A methionine on a helical face of the tellurite resistance protein TerB, from Clostridiaceae, sits in the middle of this binding site, with hydrophobic neighbours beside it and charged residues around the rim.

Target sequence: MFINEFNKRESIIFINLVQALANADEVFAHSEQILIDDYIKELSLNNETIEKLTYESAIEELSSSTDRIKNILYFELLGLALADGSYDEKEIKLLDNIAYKLNIDNAKQQDFINYFKMTKNVNDFITMNPECKIKLLKETAMDLI

Starting 86-residue minibinder: RRRNKVVDRFIEILKRLGREGPGEEPAEAFEFIANILLAALKAGDEAMKDFADRYADDPELRDLFAARLPDKKAELDAKVERVRAQ

The predicted pose of the binder on its target:
């Protein structure tokens, strides 16, 4: 939703953290690789060799980013984890560590969780222009991040 | 009474859509936001209680659902009653 605000380095970090989140589930599904490939295209990284980072290195590099970028990164990762409906203990633990390392405010974490829980299944019920759906959803999310 | 920020924000959007009619946004936008708020009633948490209480206490919200989504009003009224009874 907000990943277009990442610079190139932040985009590479995001991809590495998405991969780490997917790997925490032990069973990395084909659909998760499709999702990662879609992120790579959206971030304009599809013609690049994406540097592989350890979790620790990725988090350390983010320390120089703004609070807004850190909040967006956590928001997007949390949304990914909640979207499949099987938010397991390993993903929860990894996201909690990310929030701690990025110093994400506890109230903000709860706001994001509430947002995703309320919005996760609504796309299936209304035939509306997807751009209009995203605009309405983004309106609320912009006040949270 | 503590307001849930997410519920509050979606209620504000819903009321804007209800007051303006289908202006610059599709007519389905009201129902889209309404479905998000209906999903809160299934969550079993603070958002569920907050929306149920606000719906019960706000005649504008009830009137909007009655006028714009009469098919969903009976379901909504029943869910709100069930949540508030617990």
């Amino acid at each position: 939703m907000f990943i277009n605000e990442f610079n190139k380095r932040e985009s590479i970090i995001f991809i590495n953290l998405v991969q780490a989140l997917a790997n925490a589930d032990e069973v990395f599904a084909h659909s998760e690789q499709i999702l990662i490939d879609d992120y790579i295209k959206e971030l304009s990284l599809n013609n690049e060799t994406i540097e592989k980072l350890t979790y620790e290195s990725a988090i350390e590099e983010l320390s120089s980013s703004t609070d807004r970028i850190k909040n967006i990164l956590y928001f997007e990762l949390l949304g990914l984890a909640l979207a499949d409906g099987s938010y397991d203990e390993k993903e929860i633990k990894l996201l909690d560590n990310i929030a701690y390392k990025l110093n994400i405010d506890n109230a903000k974490q709860q706001d994001f969780i509430n947002y995703f829980k309320m919005t996760k299944n609504v796309n299936d019920f209304i035939t509306m222009n997807p751009e209009c759906k995203i605009k309405l959803l983004k309106e609320t999310a912009m006040d949270l991040i | 009474r503590r307001r849930n920020k997410v519920v509050d924000r979606f209620i504000e959007i819903l009321k804007r859509l209800g007051r303006e009619g289908p202006g610059e946004e599709p007519a389905e936008a009201f129902e889209f936001i309404a479905n998000i708020l209906l999903a809160a009633l299934k969550a079993g948490d603070e958002a569920m209680k907050d929306f149920a209480d606000r719906y019960a206490d706000d005649p504008e919200l009830r009137d909007l659902f009655a006028a714009r989504l009469p098919d969903k009003k009976a379901e909504l009224d029943a869910k709100v009653e069930r949540v508030r009874a617990q």

Every structure and effect described here comes from computational prediction, not measurement.

Initially, the binder's first helix lays V6 against that methionine, target M118, and offers R9 and R16 to the target's acidic edge at E139 and D143. The second helix sets F32 among target V122, M128, K133, L136 and L137.

## Round 1: K42D, A47L

With K42D and A47L, predicted binding is improved, and this becomes the running best. In helix 3, alanine only grazes target M118, whereas leucine reaches across N114, K117 and M118. Binder D45 also gains a salt bridge to target K117. Position 42 has no steady contact either way, so added hydrophobic cover from leucine is the likelier cause.

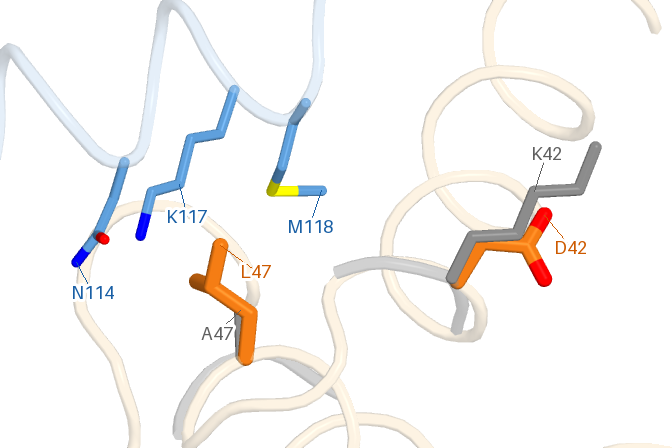
A47L and K42D with target N114, K117 and M118; old side chains are gray, new ones orange and target residues blue. The close-ups each come from a single predicted structure, whose polar contacts are dashed; the text goes by what most predictions agree on, which may be fewer bonds.

## Round 2: N4H, F10L, K72L

The combination of N4H, F10L and K72L outperforms in silico and is carried forward. In helix 1, L10 keeps target M118 and T140 but gives up Y115 and T119, while binder K5 gains a salt bridge to target D111. Perhaps the smaller side chain lets the helix settle differently. Position 4 still just brushes target N114, and 72 stays off the interface.

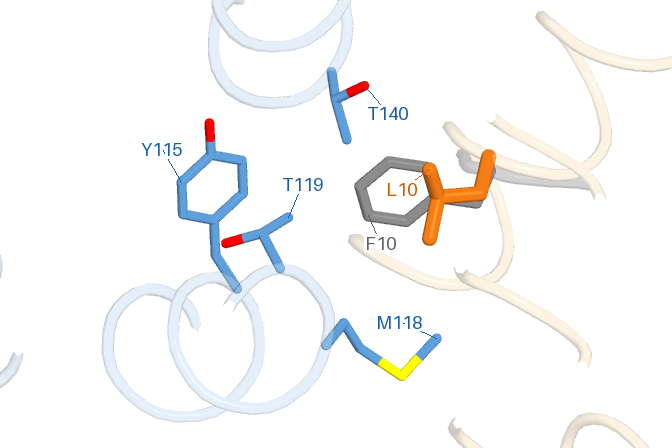
F10L with target Y115, M118, T119 and T140.

## Round 3: K5N, V6F, I33V

Together, K5N, V6F and I33V are predicted to be deleterious. Neutral asparagine cannot keep the salt bridge to target D111. F6 reaches target T140 and L144, but binder L10 and I36 lose M118, suggesting that the ring displaces its neighbours. Position 33 retains target L136.

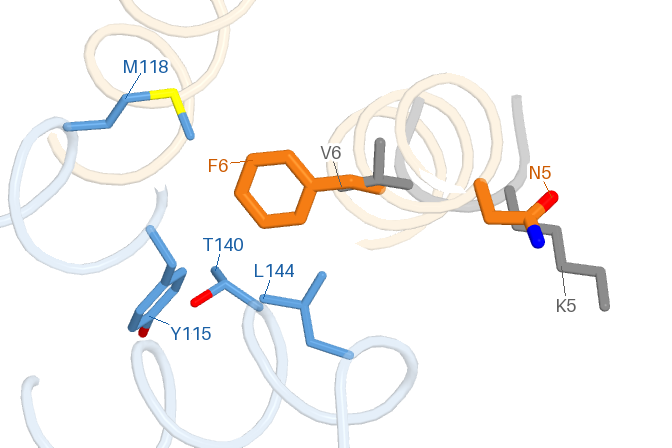
V6F and K5N with target Y115, M118, T140 and L144, the old binder laid onto the new pose.

## Round 4: E28H, I36K, L47R

Predicted binding is sharply reduced by E28H, I36K and L47R. The binder cannot be placed reliably, so its new contacts are unknown. Previously E28 met target M128, and I36 and L47 both covered M118; putting positive charges against that methionine, near target K117, is plausibly costly.

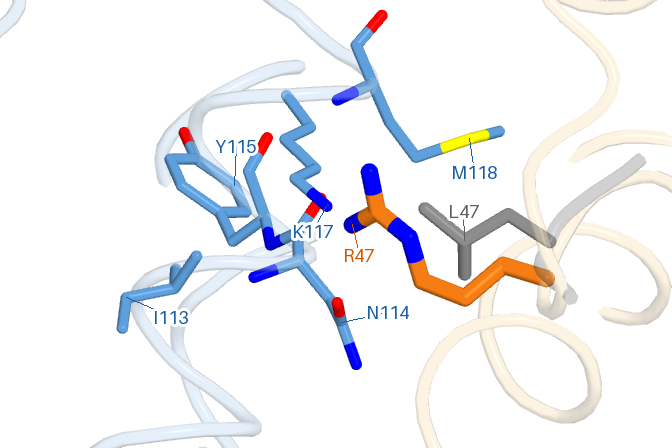
L47R laid onto the earlier pose, with target N114, K117 and M118.

## Round 5: L17Q, F32L, D45Q

The variant carrying L17Q, F32L and D45Q underperforms badly in silico, with no dependable binding geometry. Leucine may underfill the broad target pocket that F32 occupies, and glutamine cannot reproduce D45's salt bridge to target K117. L17 hardly reaches the target but might support the binder's fold.

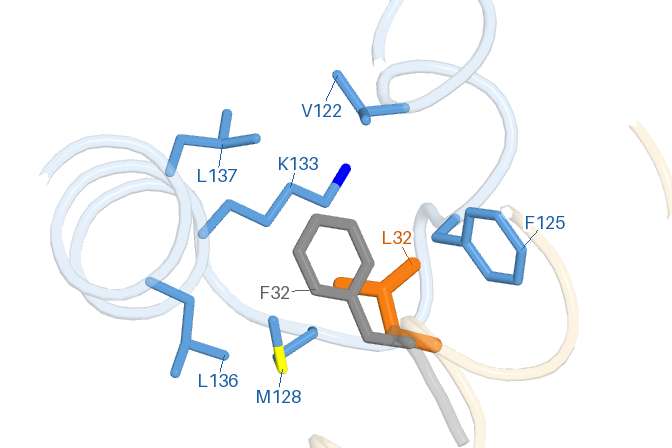
F32L laid onto the earlier pose, with target V122, F125, M128, K133, L136 and L137.

## Round 6: L10A, N35F, L47T

Introducing L10A, N35F and L47T is predicted to diminish binding. F35 extends the helix 2 contact with target F125 to V122 and I126. However, A10 loses target M118 and T140, and T47 only skims M118. The peripheral gain apparently cannot repay a thinner centre.

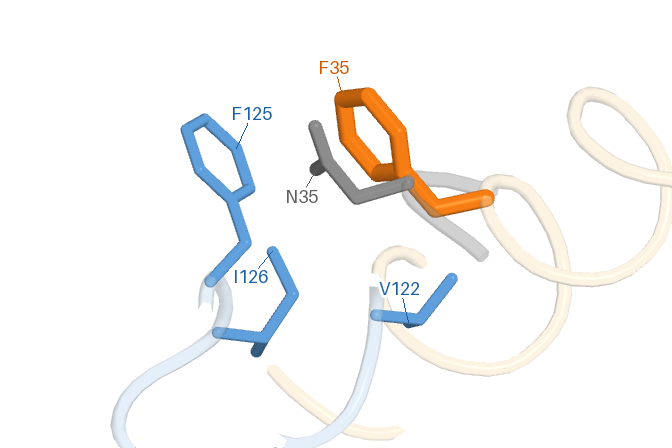
N35F with target V122, F125 and I126.

## Round 7: L10I, I36K

Pairing L10I with I36K is predicted to be strongly deleterious, and the binder's placement becomes uncertain. Both variants with lysine at 36 behave this way, which suggests that target M118 and V122 tolerate a buried charge poorly. The branching of I10 may also contribute.

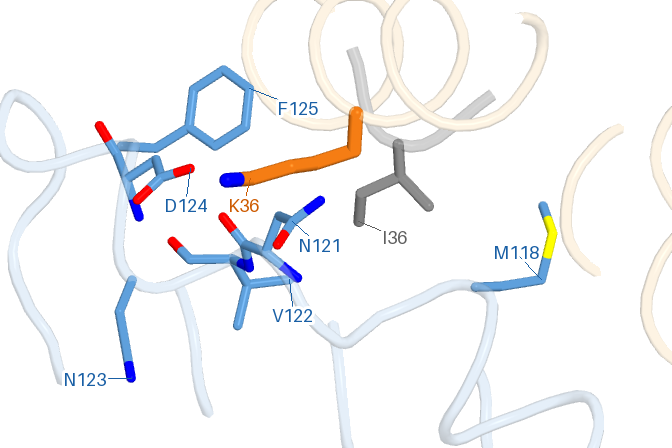
I36K laid onto the earlier pose, with target M118, N121, V122 and F125.

## Round 8: V6L, I13Y, F32Y

After V6L, I13Y and F32Y, predicted binding is greatly reduced. All enlarge side chains already in contact: V6 with target Y115 and M118, I13 with E139 and T140, and F32 with its pocket. Crowding is plausible, but there is no trustworthy pose to confirm it.

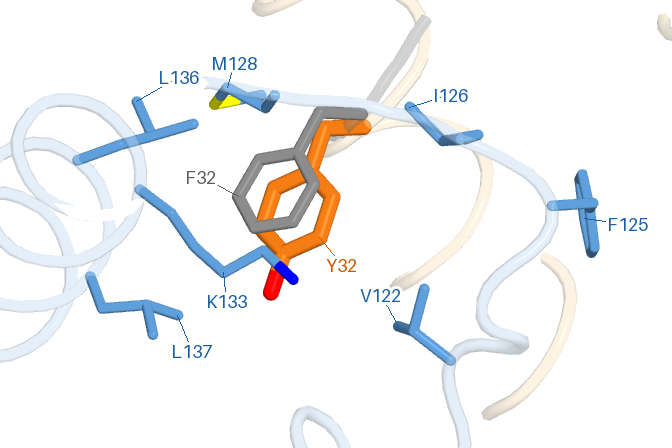
F32Y with target V122, F125, M128, K133, L136 and L137.

## Round 9: A39G, L41A, R54Q

The changes A39G, L41A and R54Q are predicted to boost binding, giving a new running best. None of these positions steadily touches the target, before or after. Nearby, binder D42 gains a backbone hydrogen bond to target K120 and A43 settles against K117 and M118, although R9 loses its salt bridge to target D143. Trimming helix 2 may let it approach more closely.

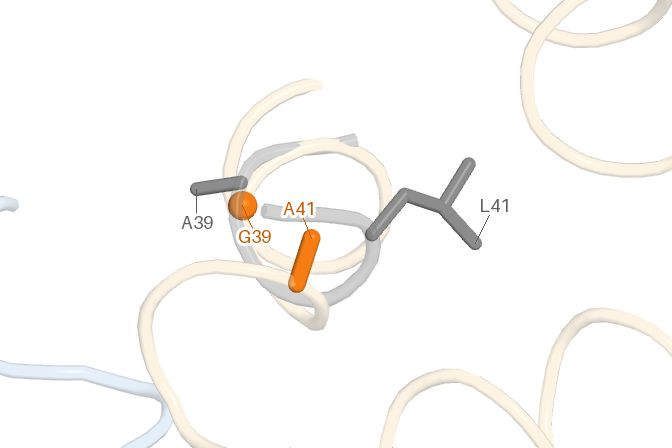
A39G and L41A, with no target residue near enough to draw.

## Round 10: F32Y, L47Y

Against this running best, F32Y with L47Y underperforms in silico. Y32 loses target F125 and L136, perhaps because its hydroxyl suits the greasy pocket poorly. Y47 trades packing against target K117 and M118 for hydrogen bonds to D111 and N114, while binder K5 loses its bridge to D111.

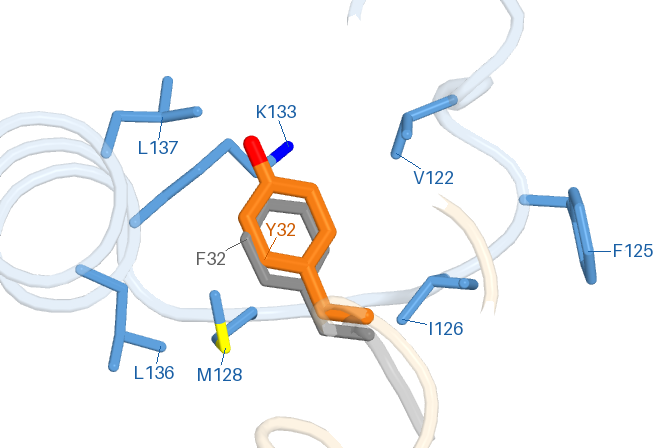
F32Y with target V122, F125, M128, K133, L136 and L137.

## Round 11: N35Y, L47T

N35Y and L47T leave predicted binding reduced. Tyrosine meets target F125, as asparagine already does. The short, polar threonine loses target K117 and scarcely reaches N114 or M118, and binder A40 also leaves M118. As in round 6, uncovering the methionine seems the likely cost.

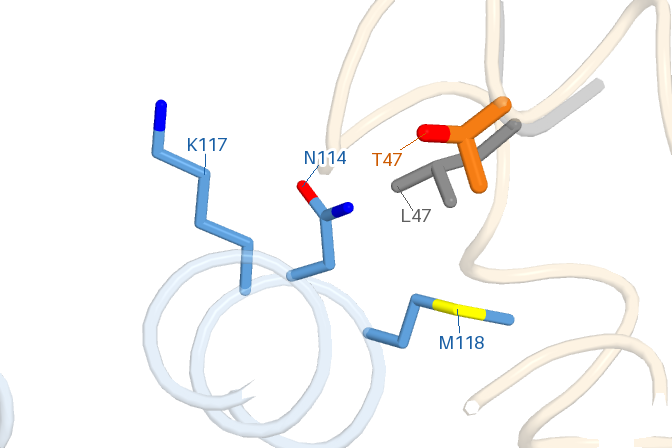
L47T with target N114, K117 and M118.

## Round 12: R9E, A40T

R9E plus A40T is predicted to diminish binding severely. Arginine hydrogen-bonds to the backbone of target E139 and rests on T140; glutamate loses both and puts a negative charge beside D143. Since T40 keeps target M118, the charge reversal is the stronger suspect.

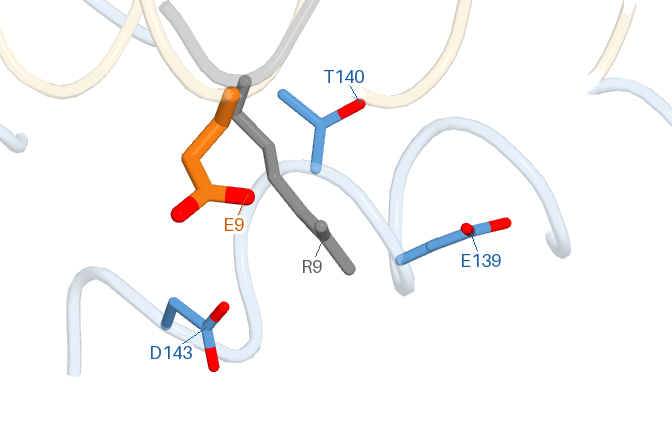
R9E with target E139, T140 and D143.

## Round 13: L10F, A29S, L47Q

Taken together, L10F, A29S and L47Q are predicted to be highly deleterious. F10 regains target Y115 and T119, but polar Q47 keeps only N114, abandoning K117 and M118. The links to target D111 and K120 also disappear. Position 29 remains marginal, so the other changes probably matter more.

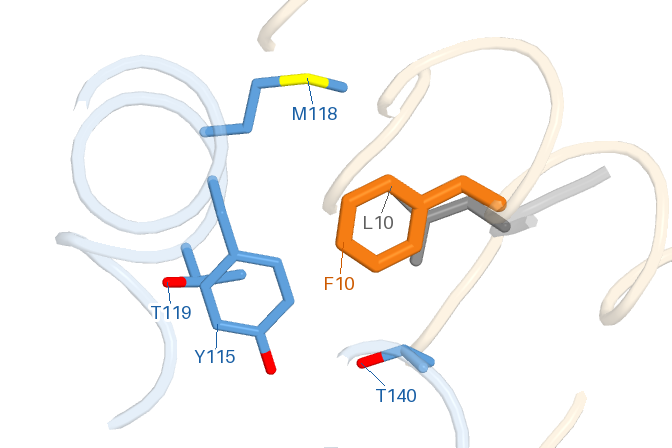
L10F with target Y115, M118, T119 and T140.

## Round 14: V6I, R16Y

With V6I and R16Y, the design underperforms by a wide margin in silico. Tyrosine forfeits the salt bridge to target E139 and finds no steady replacement. I6 shifts from target N114 toward T140 and L144, while binder K5 loses D111 and L10 loses M118, hinting that even slight extra bulk unsettles helix 1.

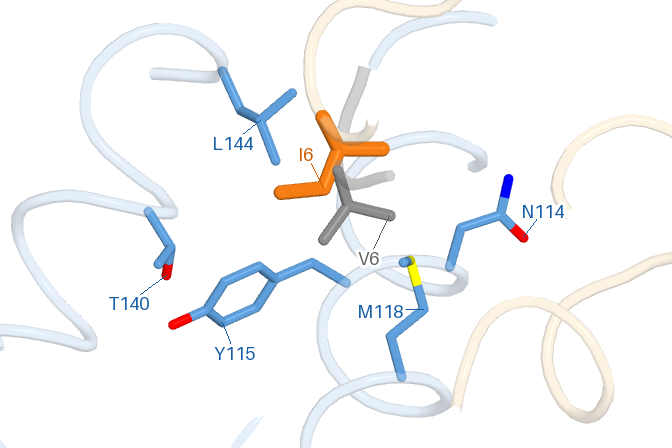
V6I with target N114, Y115, M118, T140 and L144.

## Round 15: K5Y, L47Y

For K5Y and L47Y, predicted binding is much reduced. Y5 lies against target D143, giving up L144 and the D111 salt bridge. Y47 hydrogen-bonds to target D111 and retains N114 and M118, but loses K117. A neutral hydrogen bond seems a poor substitute for the charge pair.

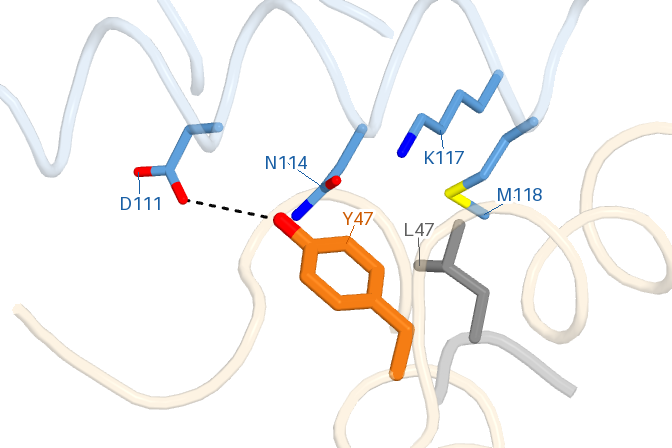
L47Y with target D111, N114, K117 and M118.

## Round 16: P26F, F32W

Combining P26F and F32W is predicted to diminish binding steeply. The loop proline touches target C132, whereas phenylalanine finds no steady partner. W32 keeps most of the pocket, exchanging target F125 for I126, and the hydrogen bond to target K120 goes. These contacts hardly explain so large a drop; losing proline's rigidity may contribute.

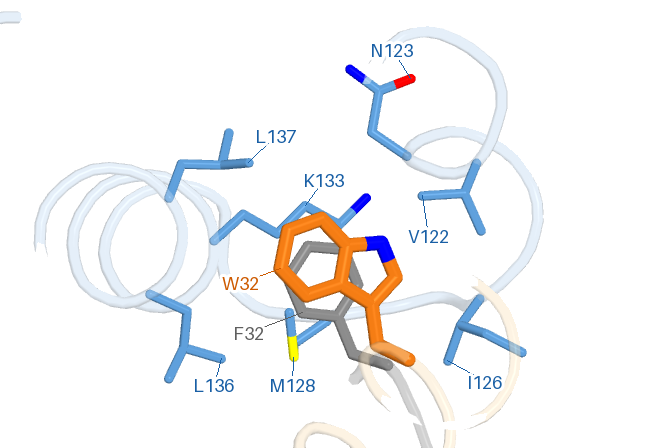
F32W with target V122, I126, M128, K133, L136 and L137.

## Round 17: F32Y, D42L, L47M

The set F32Y, D42L and L47M underperforms heavily in silico. Y32 hydrogen-bonds to target N123 and swaps F125 for I126. L42 lacks the backbone hydrogen bond to target K120, and flexible M47 lets go of K117. Again, a new polar contact apparently fails to offset losses elsewhere.

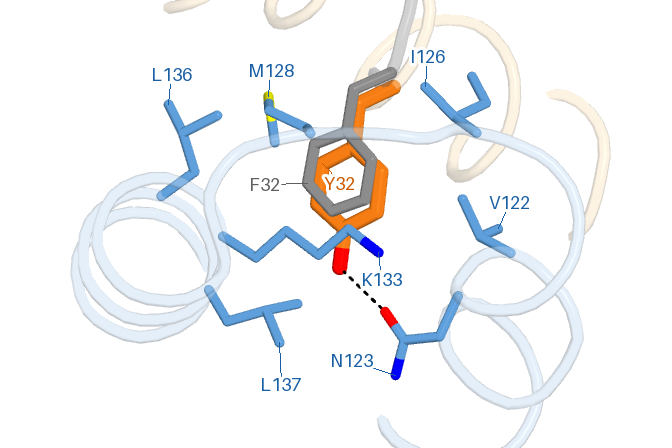
F32Y with target V122, N123, I126, M128, K133, L136 and L137.

## What the predictions favor

The best design overall comes from round 9 and far outperforms the start in silico. It carries N4H, F10L, A39G, L41A, K42D, A47L, R54Q and K72L.

Final sequence: RRRHKVVDRLIEILKRLGREGPGEEPAEAFEFIANILLGAADAGDELMKDFADQYADDPELRDLFAARLPDLKAELDAKVERVRAQ

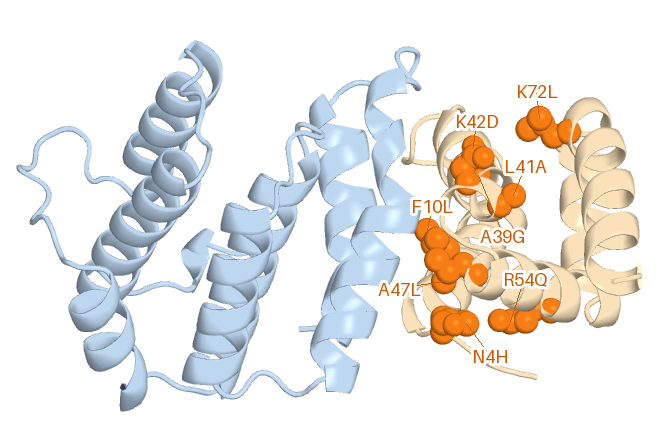
The final complex, target pale blue and binder pale orange, with side chains that differ from the start as orange spheres.

Because changes always come in groups, individual preferences remain inferences. The predictions favor an aliphatic collar around target M118: binder V6, L10, I36 and L47, completed by small A40 and A43, with little bulk at 39 and 41. They favor phenylalanine at 32 for the pocket between target V122 and L137. At the rim, they favor positive residues at binder 5, 9 and 16, facing target D111 and the E139 edge, and a backbone hydrogen bond from 42 to target K120.

They disfavor charge at binder 36, acid at 9, extra bulk at 6, and trading F32 or L47 for side chains that add hydrogen bonds at the expense of hydrophobic fit.